# A nanobody interface with a DUF3006 domain-containing protein

The target is a DUF3006 domain-containing protein from Coriobacteriales.

Target sequence: MRGIVDRIEEGYAVVEHDDLTFSDIPLRELSPEIAQGDCIHLVDGRWTIDRNRTESRKRHITEKMRQLFRES

Starting nanobody, numbered sequentially along the chain: QVKLEESGGGSVQAGGSLRLSCAASGHASGLQVMGWFRQVPGKEREGVARIDIADGSTWYADSVRDRFTISQDNAKNTVYLQMNSLKLEDTAIYYCTLVVIRLRTGEVTGIVWGQGTQVTVSS

Backbone model:
Amino acid sequence: MRGIVDRIEEGYAVVEHDDLTFSDIPLRELSPEIAQGDCIHLVDGRWTIDRNRTESRKRHITEKMRQLFRES
Amino acid sequence: QVKLEESGGGSVQAGGSLRLSCAASGHASGLQVMGWFRQVPGKEREGVARIDIADGSTWYADSVRDRFTISQDNAKNTVYLQMNSLKLEDTAIYYCTLVVIRLRTGEVTGIVWGQGTQVTVSS
């Protein structure tokens, strides 16, 4: 089970999954440093930040912004 | 639907300062990046500065680095561009923009432009 944090609400994170469904995960079940754009996956029944996917996604988005701001 | 309201432009002598503001209204989901482009008539728009609304990370064009500072006030949904040590070549129409990105794909899903505000630097 994998997902990406779409946004943080009061008390929970809204997570989009690979099958395009959404779930609300209580913040107490997530790492304290959880933020928008973090990729998460289940490890031994616990939601854990997938740091490699998170960094790869961030690099991809940064490259898109670099192209947009340099191509105008 | 998101709207952007720009303010703060005008005329100033070289070496002077101006502060642009861009207030966002309406609702957008996903990752939001706000920033400024500028355009000299007859030339293409060029990126000036941007800020990631979620984590506060910034980027500046080399021509403005160390002279311009972008910042945000999330309580007001507003970003600011502090322009210091202004030069004649900074004269342009400055356009605020908001870029919406779908986090799952990294795809740009929306780009909103302000109407533009004139900045004129004279000697």

None of these binders has been made or assayed, and all structures and effects on binding are predictions.

## CDR1 and CDR2 beside the target's helical residues

Compared with the reference (the best design so far, initially the starting nanobody), the mutant carrying Gly30 to His and Arg50 to Ala shows a predicted loss of affinity. His30 gains a hydrogen bond to target Asp6, and Ala50 still reaches target Met65 and Phe69. However, binder Phe37, Val99 and Ile101 lose contacts with target Leu68 or Met65, so shortening the arginine may unsettle this hydrophobic patch.

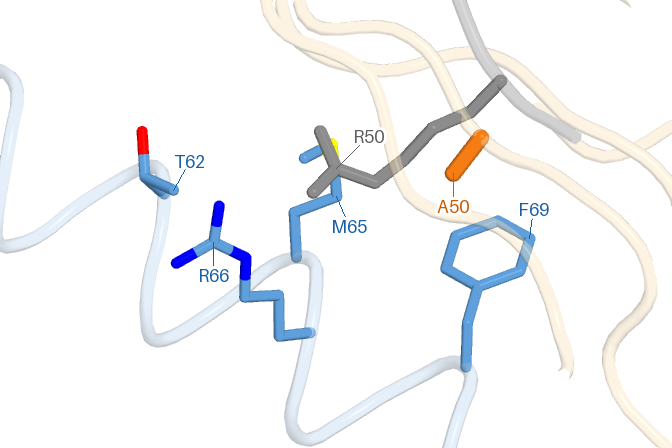
Arg50 to Ala near target Met65 and Phe69, with the old side chain gray, the new one orange and target residues blue. Here and below, any dashes link polar atoms that lie close in one sampled model; a bond that most other predictions lack is treated as absent in the text.

It would seem that Leu31 to Asp with Val33 to Thr leaves predicted affinity about where it was. Asp31 trades nonpolar contact with target Ile61 for a salt bridge to target Arg57, while Thr33 stays against target Met65. Binder Arg102 loses its salt bridge to target Glu16, which may cancel any benefit.

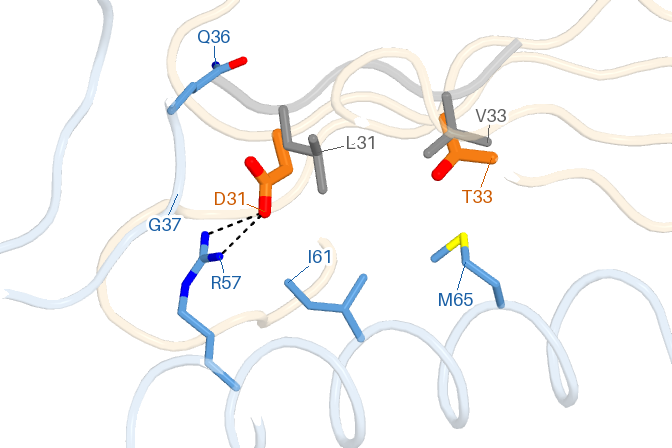
Leu31 to Asp and Val33 to Thr, with target Arg57, Ile61 and Met65.

For Gly30 to Tyr with Arg50 to Asp, the computed result is much weaker binding. The complex cannot be modelled reliably, so there are no new contacts to interpret. A short carboxylate is plausibly ill suited to target Met65 and Phe69, although the bulky tyrosine could also be responsible.

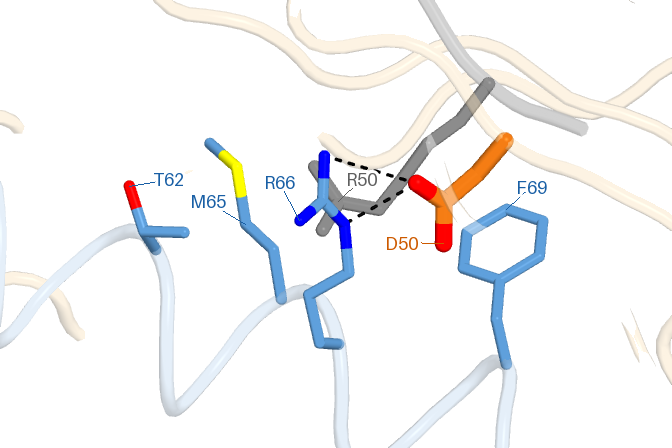
Arg50 to Asp beside target Met65 and Phe69.

## CDR3 and its neighbours around target Arg57 and Gln36

Asp52 to Glu with Gly106 to Ile yields a binder predicted to grip the target more firmly, and it becomes the reference. Gly106 only grazed the target helix, whereas isoleucine lies against its Arg57, His60 and Ile61. The longer Glu52 also reaches target Met65, where aspartate made no stable contact. Both mutations add buried surface, and either could contribute.

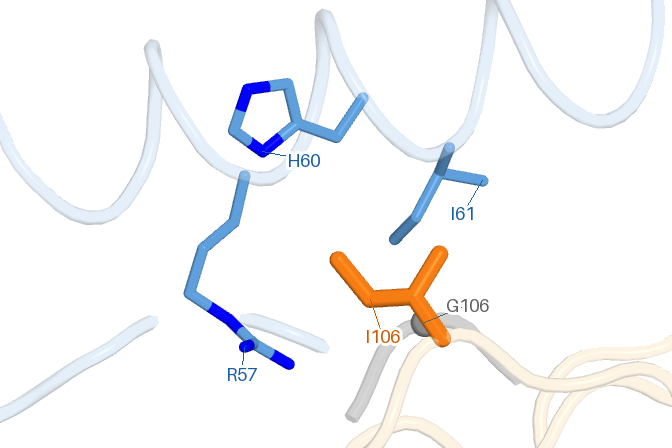
Gly106 to Ile against target Arg57, His60 and Ile61.

With Leu31 to Ile and Leu103 to Phe in place, predicted binding falls sharply. Ile31 still meets target Ile61. Phe103 keeps the leucine's contacts with target Asp6, Gln36 and Gly37 and its backbone hydrogen bond to Arg57, and adds contact with Ile4. These contacts do not explain the loss.

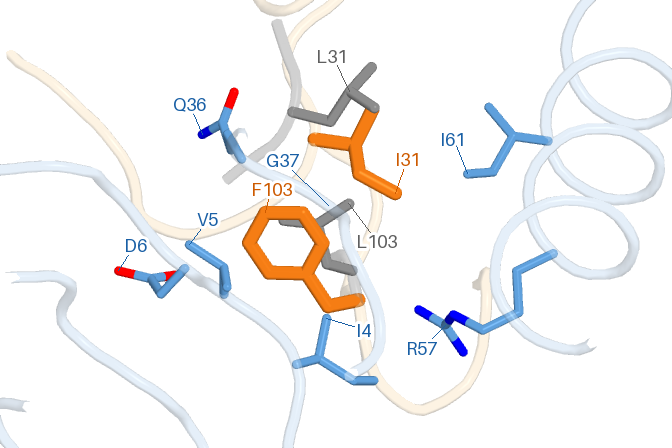
Leu103 to Phe and Leu31 to Ile, with target Ile4, Asp6, Gln36, Gly37 and Ile61.

For Ala54 to Val with Gly110 to Leu, predicted binding improves, and both mutations enter the reference. Valine, like alanine, rests against target Gln36, but offers more nonpolar surface. Position 110 makes no lasting target contact before or after, so any contribution from it is presumably indirect.

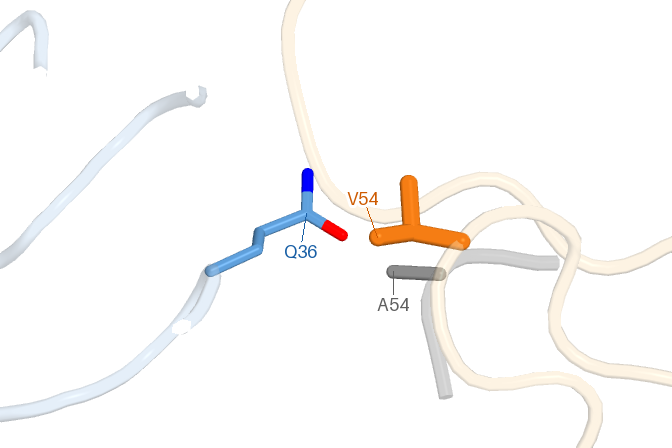
Ala54 to Val beside target Gln36.

Relative to this new reference, the binder carrying Val54 to Ser and Arg102 to Asn shows lower predicted affinity. Serine still touches target Gln36, but is smaller and polar. The neutral Asn102 gives up the salt bridge to target Glu16, the more obvious explanation.

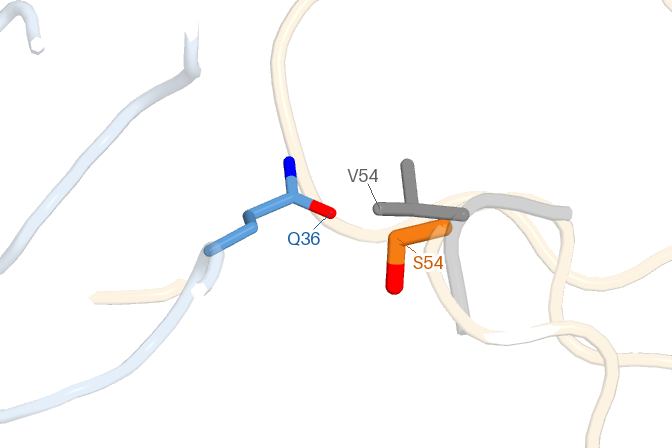
Val54 to Ser beside target Gln36.

Ser29 to Arg with Ile106 to Asn appears to leave predicted affinity lower. Arg29 brings a positive charge close to target Arg7, which the serine only brushed. Asn106 merely skims target Arg57, His60 and Ile61, much as glycine did. Repulsion and lost packing are both plausible causes.

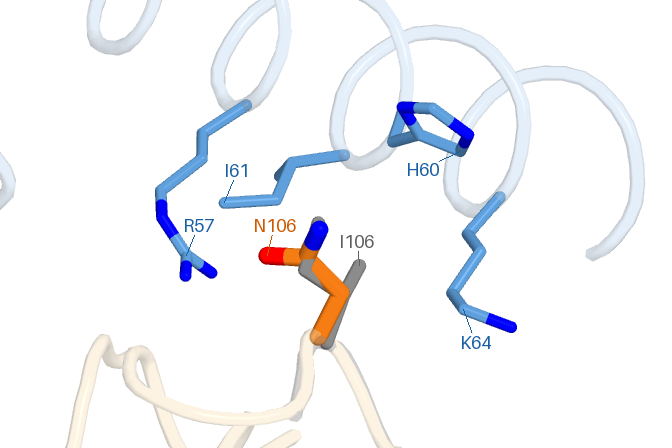
Ile106 to Asn near target Arg57, His60, Ile61 and Lys64.

The calculation for Leu103 to Ile with Thr105 to Tyr gives weaker binding. Ile103 keeps the backbone hydrogen bond to target Arg57, but exchanges contact with Gly37 for Ile4. Tyr105 finds no steady partner, where threonine lightly touched Arg57. Position 103 may be sensitive to shape, since even an isomer of leucine sits differently.

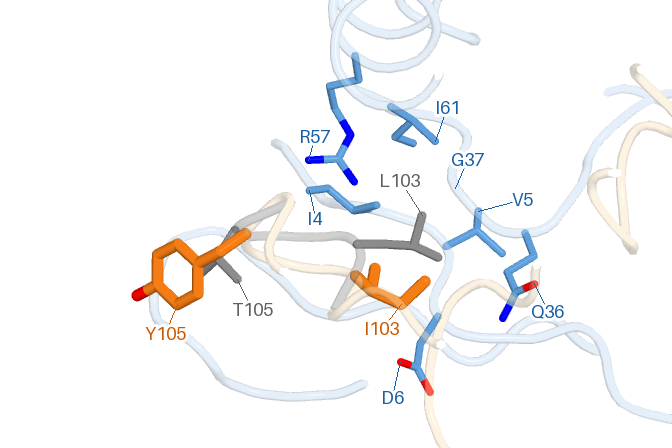
Leu103 to Ile and Thr105 to Tyr, with target Ile4, Asp6, Gln36, Gly37 and Arg57.

## The acidic target residues Glu16 and Glu71

Arg50 to Thr with Arg102 to Lys produces a binder expected to hold the target far less firmly. Lys102 preserves the salt bridge to target Glu16. In the current reference, Arg50 lies across target Met65 and Phe69 and also pairs with Glu71, whereas threonine retains only Phe69. This points to position 50, although the lysine is not tested alone.

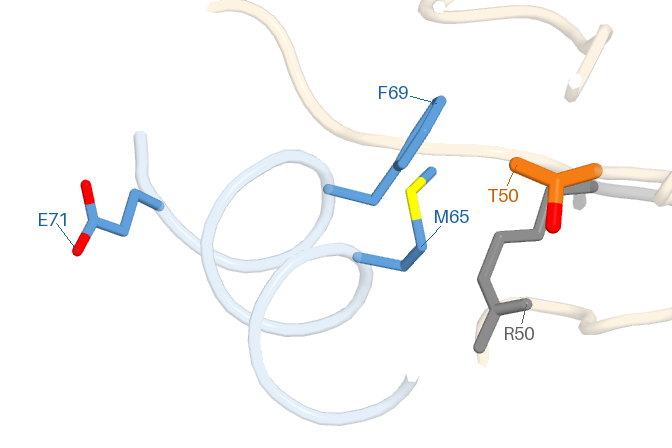
Arg50 to Thr, with target Met65, Phe69 and Glu71.

With Arg102 to Asn and Arg104 to Asp, modelled binding drops steeply. Both arginines formed salt bridges to target Glu16. Asn102 disengages, while Asp104 sets a negative charge beside the glutamate and loses contact with target Ile4 and Leu20. The loss exceeds that of the earlier Asn102 mutant, suggesting that the aspartate carries a cost of its own.

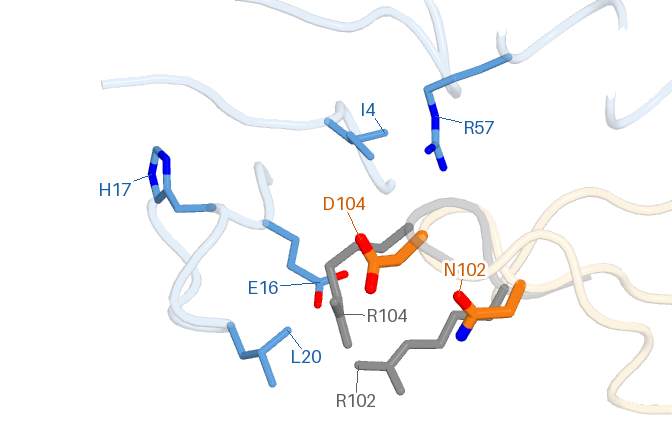
Arg104 to Asp and Arg102 to Asn, with target Ile4, Glu16 and Leu20.

For Arg50 to Phe with Val54 to Pro, the prediction is weakened binding. The ring covers target Met65, Arg66 and Phe69 but cannot form the salt bridge to Glu71, and proline largely withdraws from target Gln36. Hydrophobic bulk may replace only part of what arginine supplies.

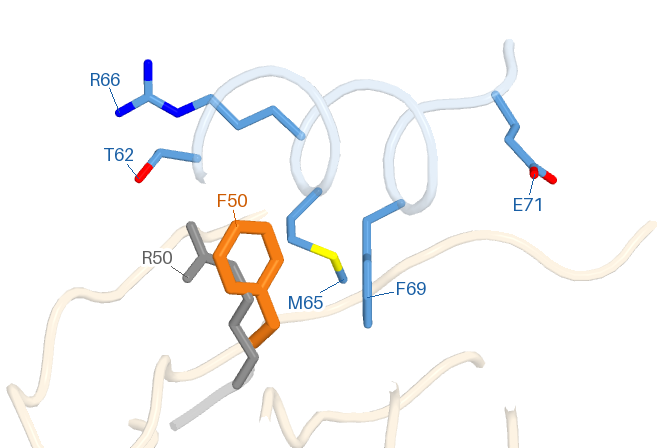
Arg50 to Phe among target Met65, Arg66, Phe69 and Glu71.

## CDR2 and CDR3 across the target's helical and strand surfaces

Against the reference, the binder carrying Ile101 to Met and Ile106 to Met shows essentially no change in predicted affinity. Met101 settles against target Ile61, Lys64 and Met65, where isoleucine made only glancing contact. Met106 retains target Arg57, His60 and Ile61 and adds a backbone hydrogen bond to Lys64. Binder Glu52 and Val108 lose contacts, perhaps offsetting these gains, and the isoleucines are kept.

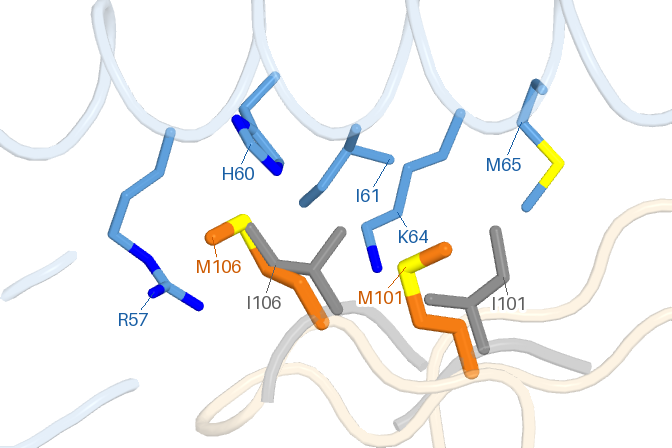
Ile106 to Met and Ile101 to Met along target Arg57, His60, Ile61, Lys64 and Met65.

Val54 to Ala with Arg102 to Ser seems to leave computed affinity lower. Alanine still contacts target Gln36, but Ser102 loses the salt bridge to target Glu16. As with Asn102, the missing charge is a likely cause, though position 54 again shrinks at the same time.

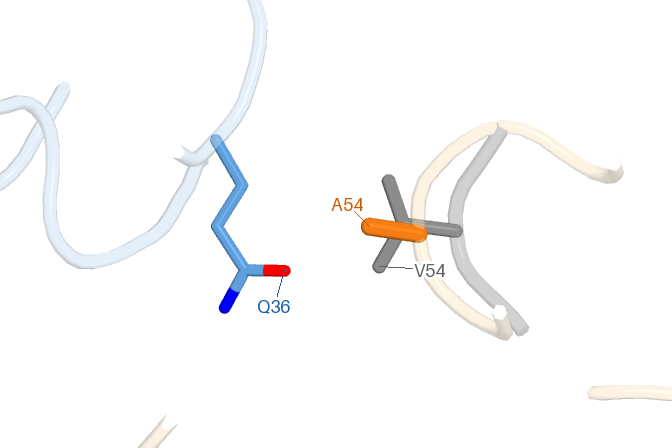
Val54 to Ala beside target Gln36.

Computed binding for Arg50 to His with Leu103 to Asp is far weaker. No dependable arrangement of the complex emerges, so the cause is uncertain. Histidine lacks the arginine's reach toward target Glu71, and aspartate would bring a like charge to a site bordered by target Asp6.

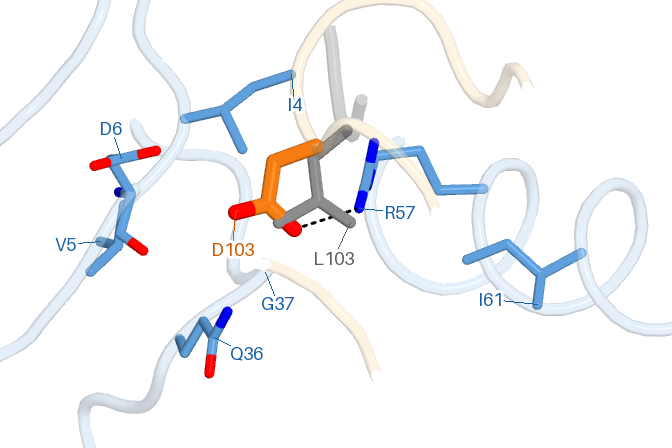
Leu103 to Asp near target Asp6, Gln36 and Gly37.

Glu52 to Gly with Arg104 to Leu gives a binder predicted to grip more firmly, and it replaces the reference. Leu104 gives up the salt bridge to target Glu16 and the contact with Leu20, but lies against Ile4, Glu16, His17 and Asp18 and keeps the backbone hydrogen bond to Arg57. Binder Arg102 still pairs with Glu16, so a second positive charge may be unnecessary. Gly52 leaves target Met65, which binder Ile101 now engages. The two mutations' contributions cannot be separated.

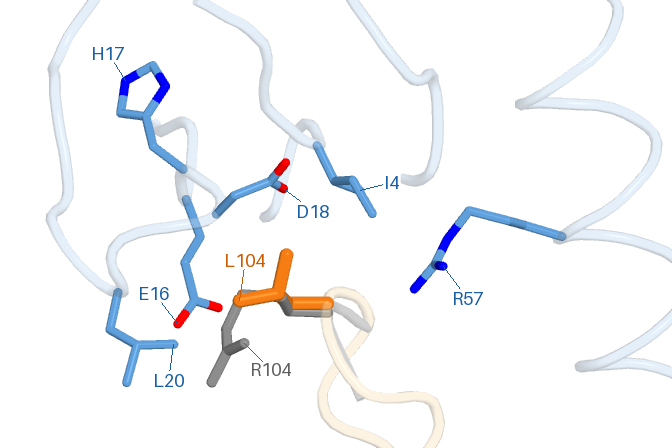
Arg104 to Leu against target Ile4, Glu16, His17 and Asp18.

With Val54 to Phe and Leu104 to Phe in place, predicted binding falls. Phe104 keeps the leucine's side-chain partners and adds target Leu20, but loses the backbone hydrogen bond to Arg57. Phe54 only brushes target Gln36. The rings may be too large to sit as leucine and valine do.

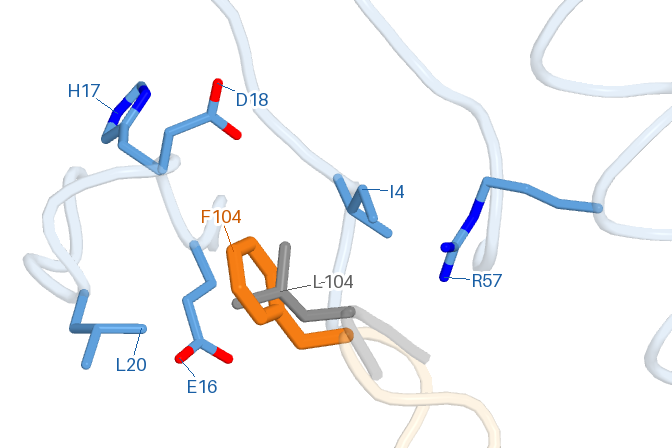
Leu104 to Phe among target Ile4, Glu16, His17, Asp18, Leu20 and Arg57.

## The interface as a whole

The best design is the mutant that introduced Gly52 and Leu104. It also carries Val54, Ile106 and Leu110, has a confidently modelled interface, and is predicted to bind far better than the starting nanobody.

Final sequence: QVKLEESGGGSVQAGGSLRLSCAASGHASGLQVMGWFRQVPGKEREGVARIGIVDGSTWYADSVRDRFTISQDNAKNTVYLQMNSLKLEDTAIYYCTLVVIRLLTIEVTLIVWGQGTQVTVSS

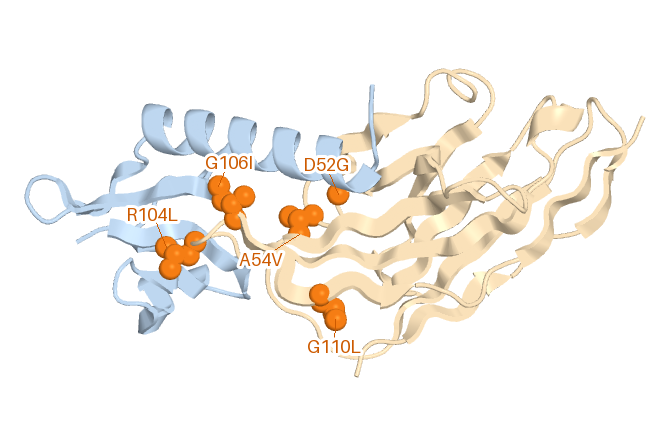
The final complex, with the target pale blue, the binder pale orange and side chains that differ from the start as orange spheres.

Because every mutant pairs two mutations, the preferences at individual positions are inferences. Along the target's helical surface, the predictions favor nonpolar cover: Ile or Met at binder position 106 against Arg57, His60 and Ile61, with binder Val33, Phe37, Trp59, Ile101 and Val108 over Met65, Leu68 and Phe69. They also favor binder Arg50, whose long chain crosses this patch and ends in a charge at target Glu71. Every mutant replacing it is predicted to bind more weakly.

Around the target's strands and adjoining loops, the predictions favor binder Arg102 paired with Glu16, Val54 against Gln36, and leucines at 103 and 104 whose backbones hydrogen-bond to Arg57. They disfavor acidic side chains near target Asp6 or Glu16, a positive charge near target Arg7, a small polar residue at binder position 106, and aromatic rings at 54, 103 or 104, even where a ring adds contacts.